The starting design is a 77-residue minibinder set against a Cyanovirin-N domain-containing protein from the fungal group leotiomyceta.

Target sequence, possibly one domain of the protein: MSFHLTAESLRLEENHILSAQLRNADGELVDSSIDLNTIIGNVDGRLEWGGQNFSESAEEVQFGIESENDVPVLRALLKKAGEECAAADVNLSERIVNENGAFVFV

Starting binder: QRYRRSYPFKIRDREIFERALRRQREYAERNGIEIIDEEDDEPGYSITFLYPDGTLVEFYRDEDGNYWYGRYVPVRR

Folding the sequences together gives this model.
Amino acid sequence: MSFHLTAESLRLEENHILSAQLRNADGELVDSSIDLNTIIGNVDGRLEWGGQNFSESAEEVQFGIESENDVPVLRALLKKAGEECAAADVNLSERIVNENGAFVFV
Amino acid sequence: QRYRRSYPFKIRDREIFERALRRQREYAERNGIEIIDEEDDEPGYSITFLYPDGTLVEFYRDEDGNYWYGRYVPVRR
Repeated sequence: MSFHLTAESLRLEENHILSAQLRNADGELVDSSIDLNTIIGNVDGRLEWGGQNFSESAEEVQFGIESENDVPVLRALLKKAGEECAAADVNLSERIVNENGAFVFV
Repeated sequence: QRYRRSYPFKIRDREIFERALRRQREYAERNGIEIIDEEDDEPGYSITFLYPDGTLVEFYRDEDGNYWYGRYVPVRR
């Protein structure tokens, strides 16, 4: 299940902190965050799970729920090795879940 | 020619657009990437780069002043 369906005030802070109030097992909203720089990197202009520090070589970092697919998408303009930029995106629900009111990388 | 489905990326900050375009032009010059179109019709602007594999990269400013980046990868036939 996509974590945004059990979240309130879901937003991206400082280009790399995913924050929300997440519903826990008791149905209560709990403040939670996860630093995407610990789990996402920039591999030659692509957002890669398991990497680090994507925001350090990113510009125009954007986050939102895409209405067409109803999924939480991170987007950025990433710097490649040749210094040119490439637009990249990733569905954060691919590898992030709400586990009892906490963001968990899986 | 057909391209993989993609959507243009909105760049909200003019300074970022100008920096990204400058980097793209420098990269294109170093690597022989062809500029196949450039139109500067205020309030609009566009420039399109053609890579050897057929990929197009486009930077543009629309009539409302929004900045955009597009990358279009050809589909093999």

The binder lies across several target strands. One of its loops places Phe9 and Ile11 against target Leu77 and nearby residues, and binder Tyr69 joins them from the fifth strand. The binder's first helix runs from target Glu59, which pairs with binder Arg19 and Arg23, to target Gly82 and Glu84. All structures and binding effects described here are computed, and none has been tested experimentally.

Imagine a variant that differs from the starting binder only by Phe9→Val. How would its affinity compare?

Prediction: Far lower. Phe9 nestles among target Glu60, Gln62, Arg75, Ala76, Leu77 and Ala87. With valine, no reliable binding arrangement emerges, probably because its short side chain cannot cover that surface.

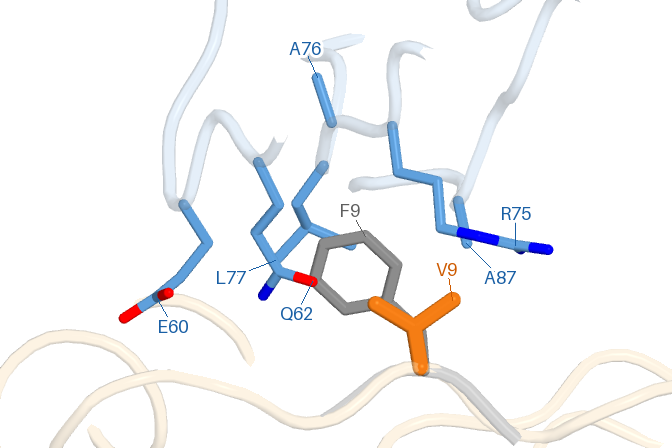
Phe9→Val, overlaid on the earlier pose, with the old side chain gray, the new one orange, and target residues including Gln62, Arg75 and Leu77 blue. Dashes in these pictures mark polar contacts in a single prediction; the text counts only contacts that most of the models share.

What happens to binding with Ser6→Gly and Gln24→Val?

Prediction: It weakens. Loop residue Ser6 has no steady target contact, and helix residue Gln24 only grazes target Glu84, yet the variant's placement is uncertain. Glycine may loosen the loop and valine suits helices poorly, but their effects cannot be separated.

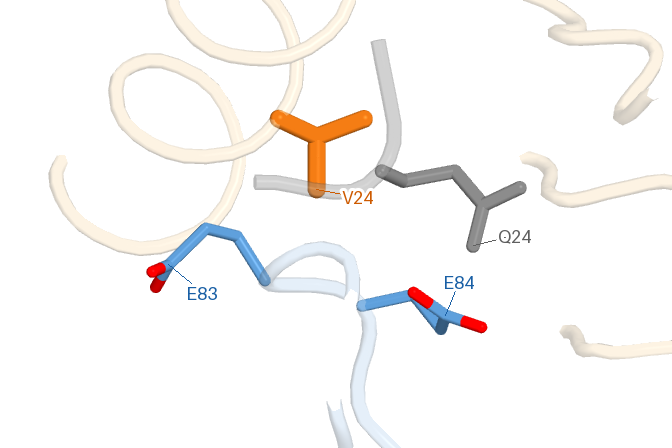
Gln24→Val beside target Glu83 and Glu84.

What is the call on Phe9→Leu: keep, cut or indifferent?

Prediction: Cut; binding worsens sharply. The ring's packing around target Leu77 gives way to an unresolved interface. Leucine is also hydrophobic, so greasiness alone seems insufficient here.

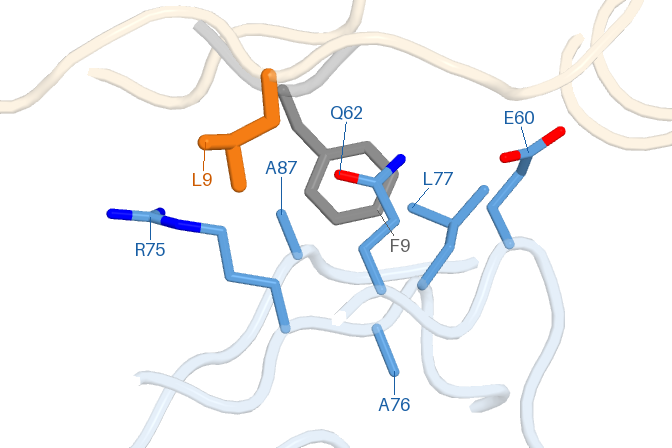
Phe9→Leu, overlaid on the earlier pose, near target Arg75, Leu77 and Ala87.

In what direction, if any, would Phe9→Asn move binding?

Prediction: Steeply downward. The binder no longer docks convincingly. A small polar amide is presumably a poor replacement for a ring lying against target Ala76, Leu77 and Ala87.

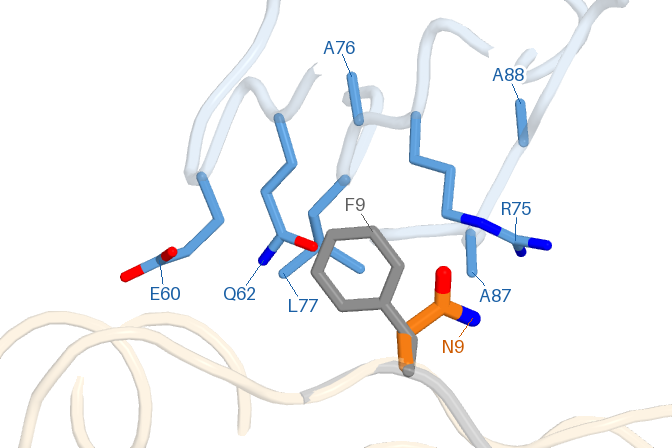
Phe9→Asn, overlaid on the earlier pose, near target Ala76, Leu77 and Ala87.

Does the Asp13→Ser variant bind better or worse than the best design so far?

Prediction: Worse. Either loop residue hydrogen bonds to target Glu60 through its backbone, but with serine, binder Arg12 stops resting against that glutamate. Aspartate may help hold the loop's shape.

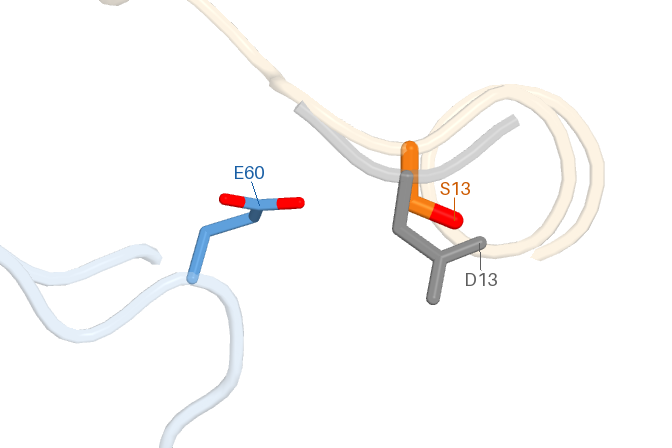
Asp13→Ser beside target Glu60.

Does the binder bind better with Phe9→Leu and Ile11→Asn?

Prediction: No, far worse. Both original loop residues contact target Glu60 and Leu77, while the variant has no dependable fit. Leu9 is already very damaging alone, so the contribution of Asn11 is unclear.

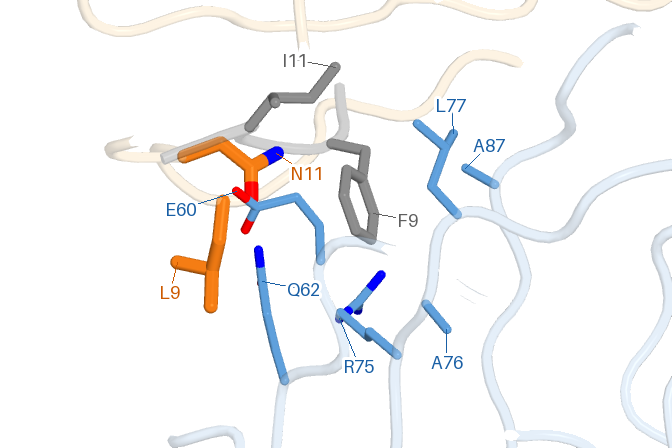
Phe9→Leu and Ile11→Asn, overlaid on the earlier pose, near target Glu60 and Leu77.

Suppose the only edit is Ile16→Val. How would affinity compare?

Prediction: Higher, making this the best design so far. Valine is one carbon smaller, but both helix residues sit against target Glu59 and Glu60, so the contacts do not explain the gain.

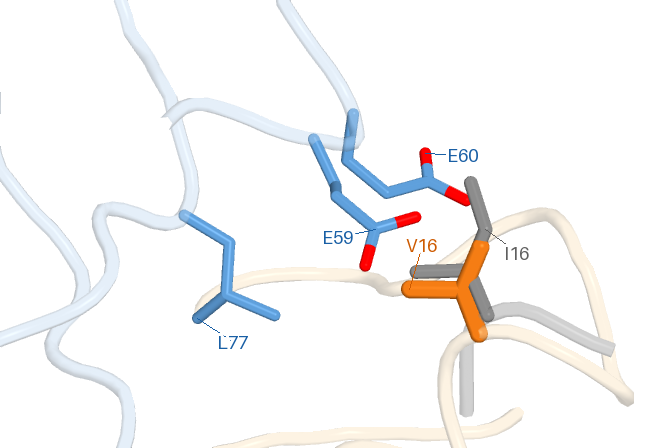
Ile16→Val near target Glu59, Glu60 and Leu77.

With Val16 carried forward, what happens if we go with Phe9→Arg?

Prediction: Binding gets much weaker. No trustworthy interface replaces the ring's broad contact. A flexible, positive side chain probably fits badly beside target Arg75 and the nonpolar Leu77.

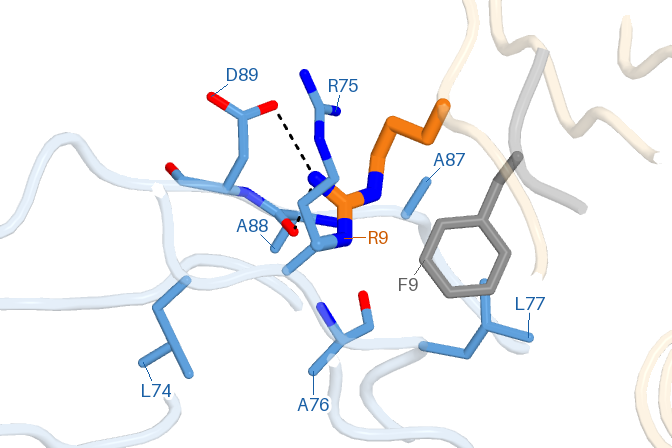
Phe9→Arg near target Arg75, Leu77 and Asp89.

Is Arg23→Tyr one to keep, cut or shrug at?

Prediction: Cut; binding worsens. Helix residue Arg23 forms a salt bridge with target Glu59 and leans on Glu83, whereas tyrosine merely brushes Glu83. Positive charge appears useful between these acids, despite the like charge of target Lys79 nearby.

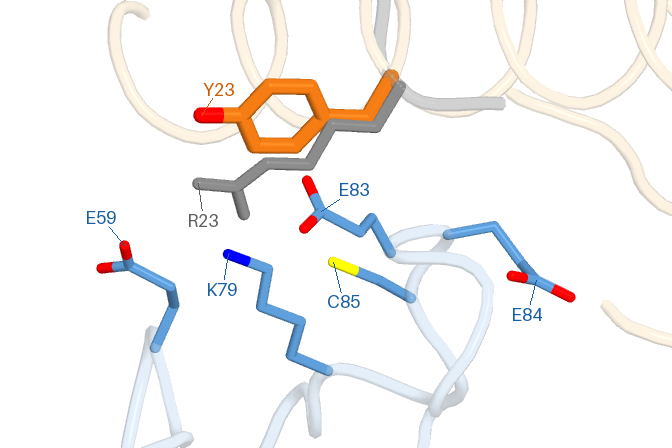
Arg23→Tyr among target Glu59, Lys79 and Glu83.

Which way, if any, would Tyr27→Lys move binding?

Prediction: Far downward. From the helix, Tyr27 covers target Gly82 and Glu84, and with lysine the binder's position becomes doubtful. This spot seems to need a broad packing surface more than a charge opposite to the glutamate's.

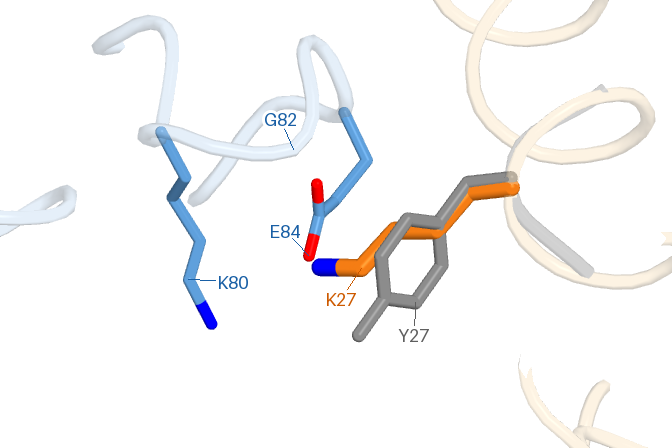
Tyr27→Lys, overlaid on the earlier pose, near target Lys80, Gly82 and Glu84.

Would the Val16→Thr variant bind better or worse than the best design so far?

Prediction: Better, and Thr16 is carried forward. Threonine touches target Glu59 and Glu60 more lightly than valine, and its hydroxyl may suit their polar surroundings. Binder Pro8 gains a backbone hydrogen bond to target Arg75, while binder Arg19 and Arg23 settle against target Glu59 and Lys79, respectively. Target Glu60 loses its packing with binder Ile11 and its bond to the backbone of binder Asp13.

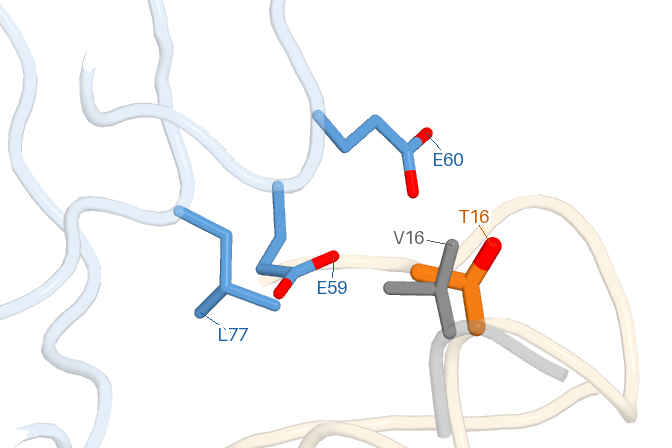
Val16→Thr near target Glu59, Glu60 and Leu77.

Is binding better with Ile11→Ser and Thr16→Val?

Prediction: No, far worse. Ile11 rests on target Leu77 and Thr16 skims the two glutamates, but the variant finds no clear seat. Val16 supported an interface earlier, so losing the hydrophobic Ile11 is the likelier main cause.

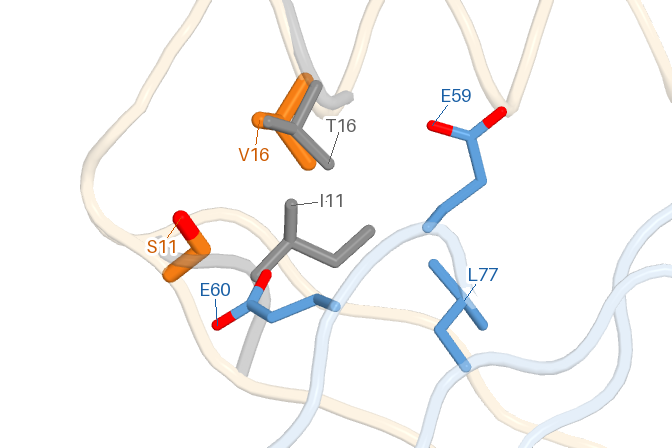
Ile11→Ser and Thr16→Val, overlaid on the earlier pose, near target Glu59, Glu60 and Leu77.

Picture the best design so far with just Tyr7→Phe. How would its affinity compare?

Prediction: Lower. At this stage, loop residue Tyr7 hydrogen bonds through its backbone to target Arg75, which phenylalanine hardly reaches. Binder Arg12 gains a bond to the backbone of target Glu59, and binder Thr16 packs against that residue. These mixed changes do not clearly explain the drop.

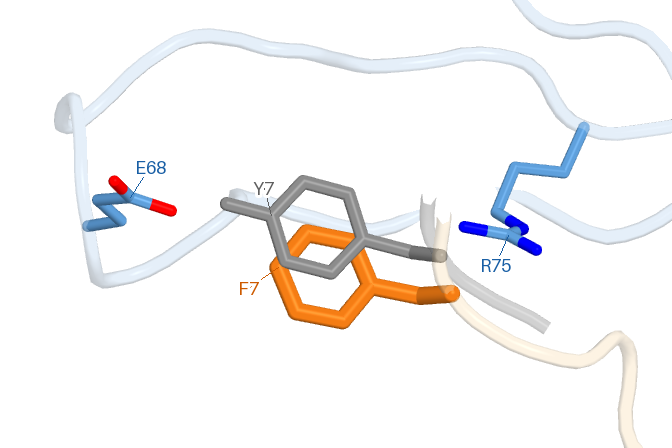
Tyr7→Phe near target Glu68 and Arg75.

What happens to binding with Tyr7→Pro and Gln24→Asn?

Prediction: It improves, and both edits are kept. Proline gives up the backbone bond to target Arg75, retaining only a light touch. Where Gln24 skimmed target Glu84 and Cys85, the shorter asparagine packs against Glu84 and hydrogen bonds to the Cys85 backbone.

Elsewhere, binder Ala20 meets target Cys85, and binder Arg12 and Arg71 bond to the backbones of target Glu59 and Ala87, respectively. Binder Arg23 loses a salt bridge with target Glu83, and binder Tyr69 loses its hold on Cys85. The helix may sit more snugly, but neither edit can be credited alone.

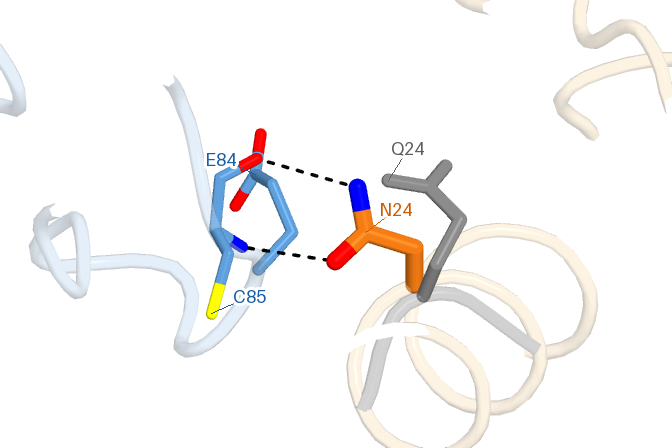
Gln24→Asn beside target Glu84 and Cys85.

Keep, cut or indifferent on Tyr69→Arg?

Prediction: Cut; binding worsens greatly. Tyr69 lies over target Leu77, Ala86 and Ala87, and arginine leaves the complex poorly defined. This nonpolar patch probably offers little to compensate for burying a charge.

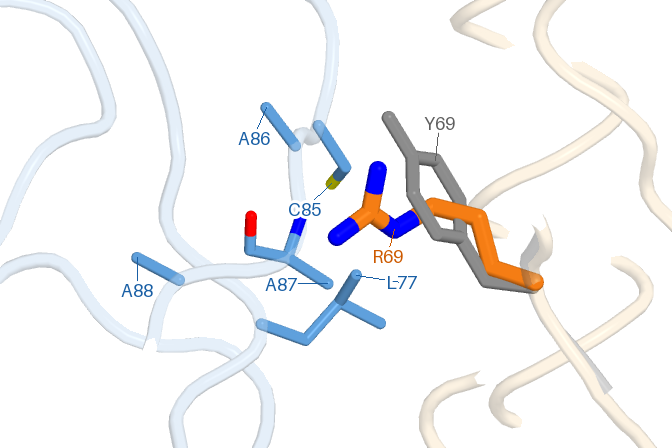
Tyr69→Arg, overlaid on the earlier pose, near target Leu77, Ala86 and Ala87.

Does the binder bind better with Phe9→Tyr and Ile11→Lys?

Prediction: No, much worse. Both original residues press on target Leu77, and the variant has no convincing bound position. The added hydroxyl could crowd the site, the lysine could bury a charge, or both.

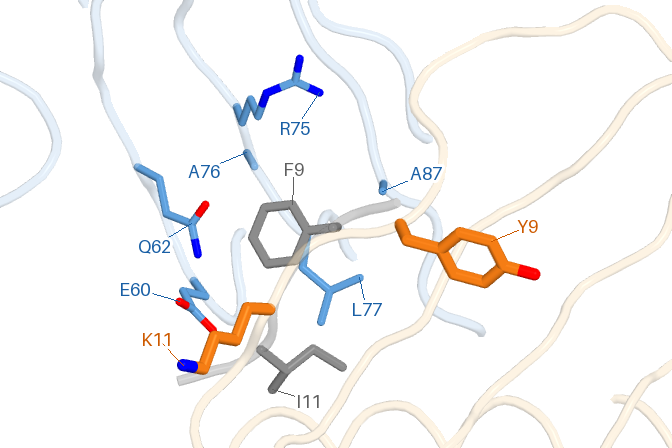
Phe9→Tyr and Ile11→Lys, overlaid on the earlier pose, near target Glu60, Arg75 and Leu77.

The best design overall carries Tyr7→Pro, Ile16→Thr and Gln24→Asn. It is predicted to bind far better than the start, with a confidently modeled interface.

Final binder: QRYRRSPPFKIRDRETFERALRRNREYAERNGIEIIDEEDDEPGYSITFLYPDGTLVEFYRDEDGNYWYGRYVPVRR

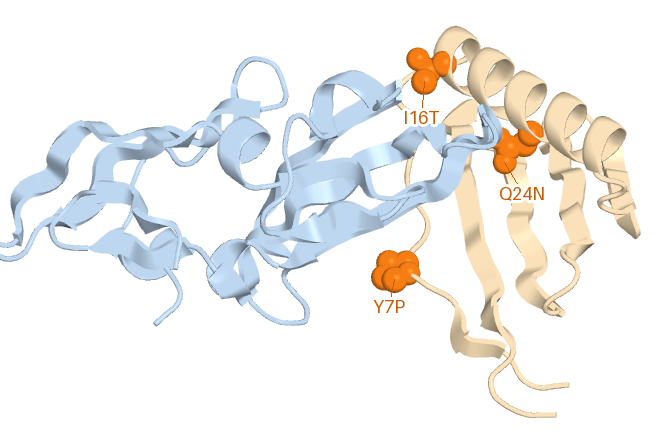
The final complex, with the target pale blue, the binder pale orange, and side chains that differ from the start as orange spheres.

The predictions favor a binder that covers target Leu77 and Ala87 with hydrophobic side chains: phenylalanine at position 9, tyrosine at 69 and probably isoleucine at 11. Along the binder's helix, they favor the Tyr27 ring against target Gly82 and Glu84, and positive Arg23 near target Glu59. Binder Arg12, Arg19 and Arg30 also pair with target glutamates in the final model, though none was varied.

Around these contacts, the predictions favor compact polar residues on the binder: Asp13, Thr16, and Asn24 in combination with Pro7. They argue against smaller or charged replacements for Phe9, against trading Tyr27 or Tyr69 for a positive side chain, and, less directly, against polar residues at position 11. Even on this glutamate-rich surface, positive charge is not predicted to substitute for aromatic packing.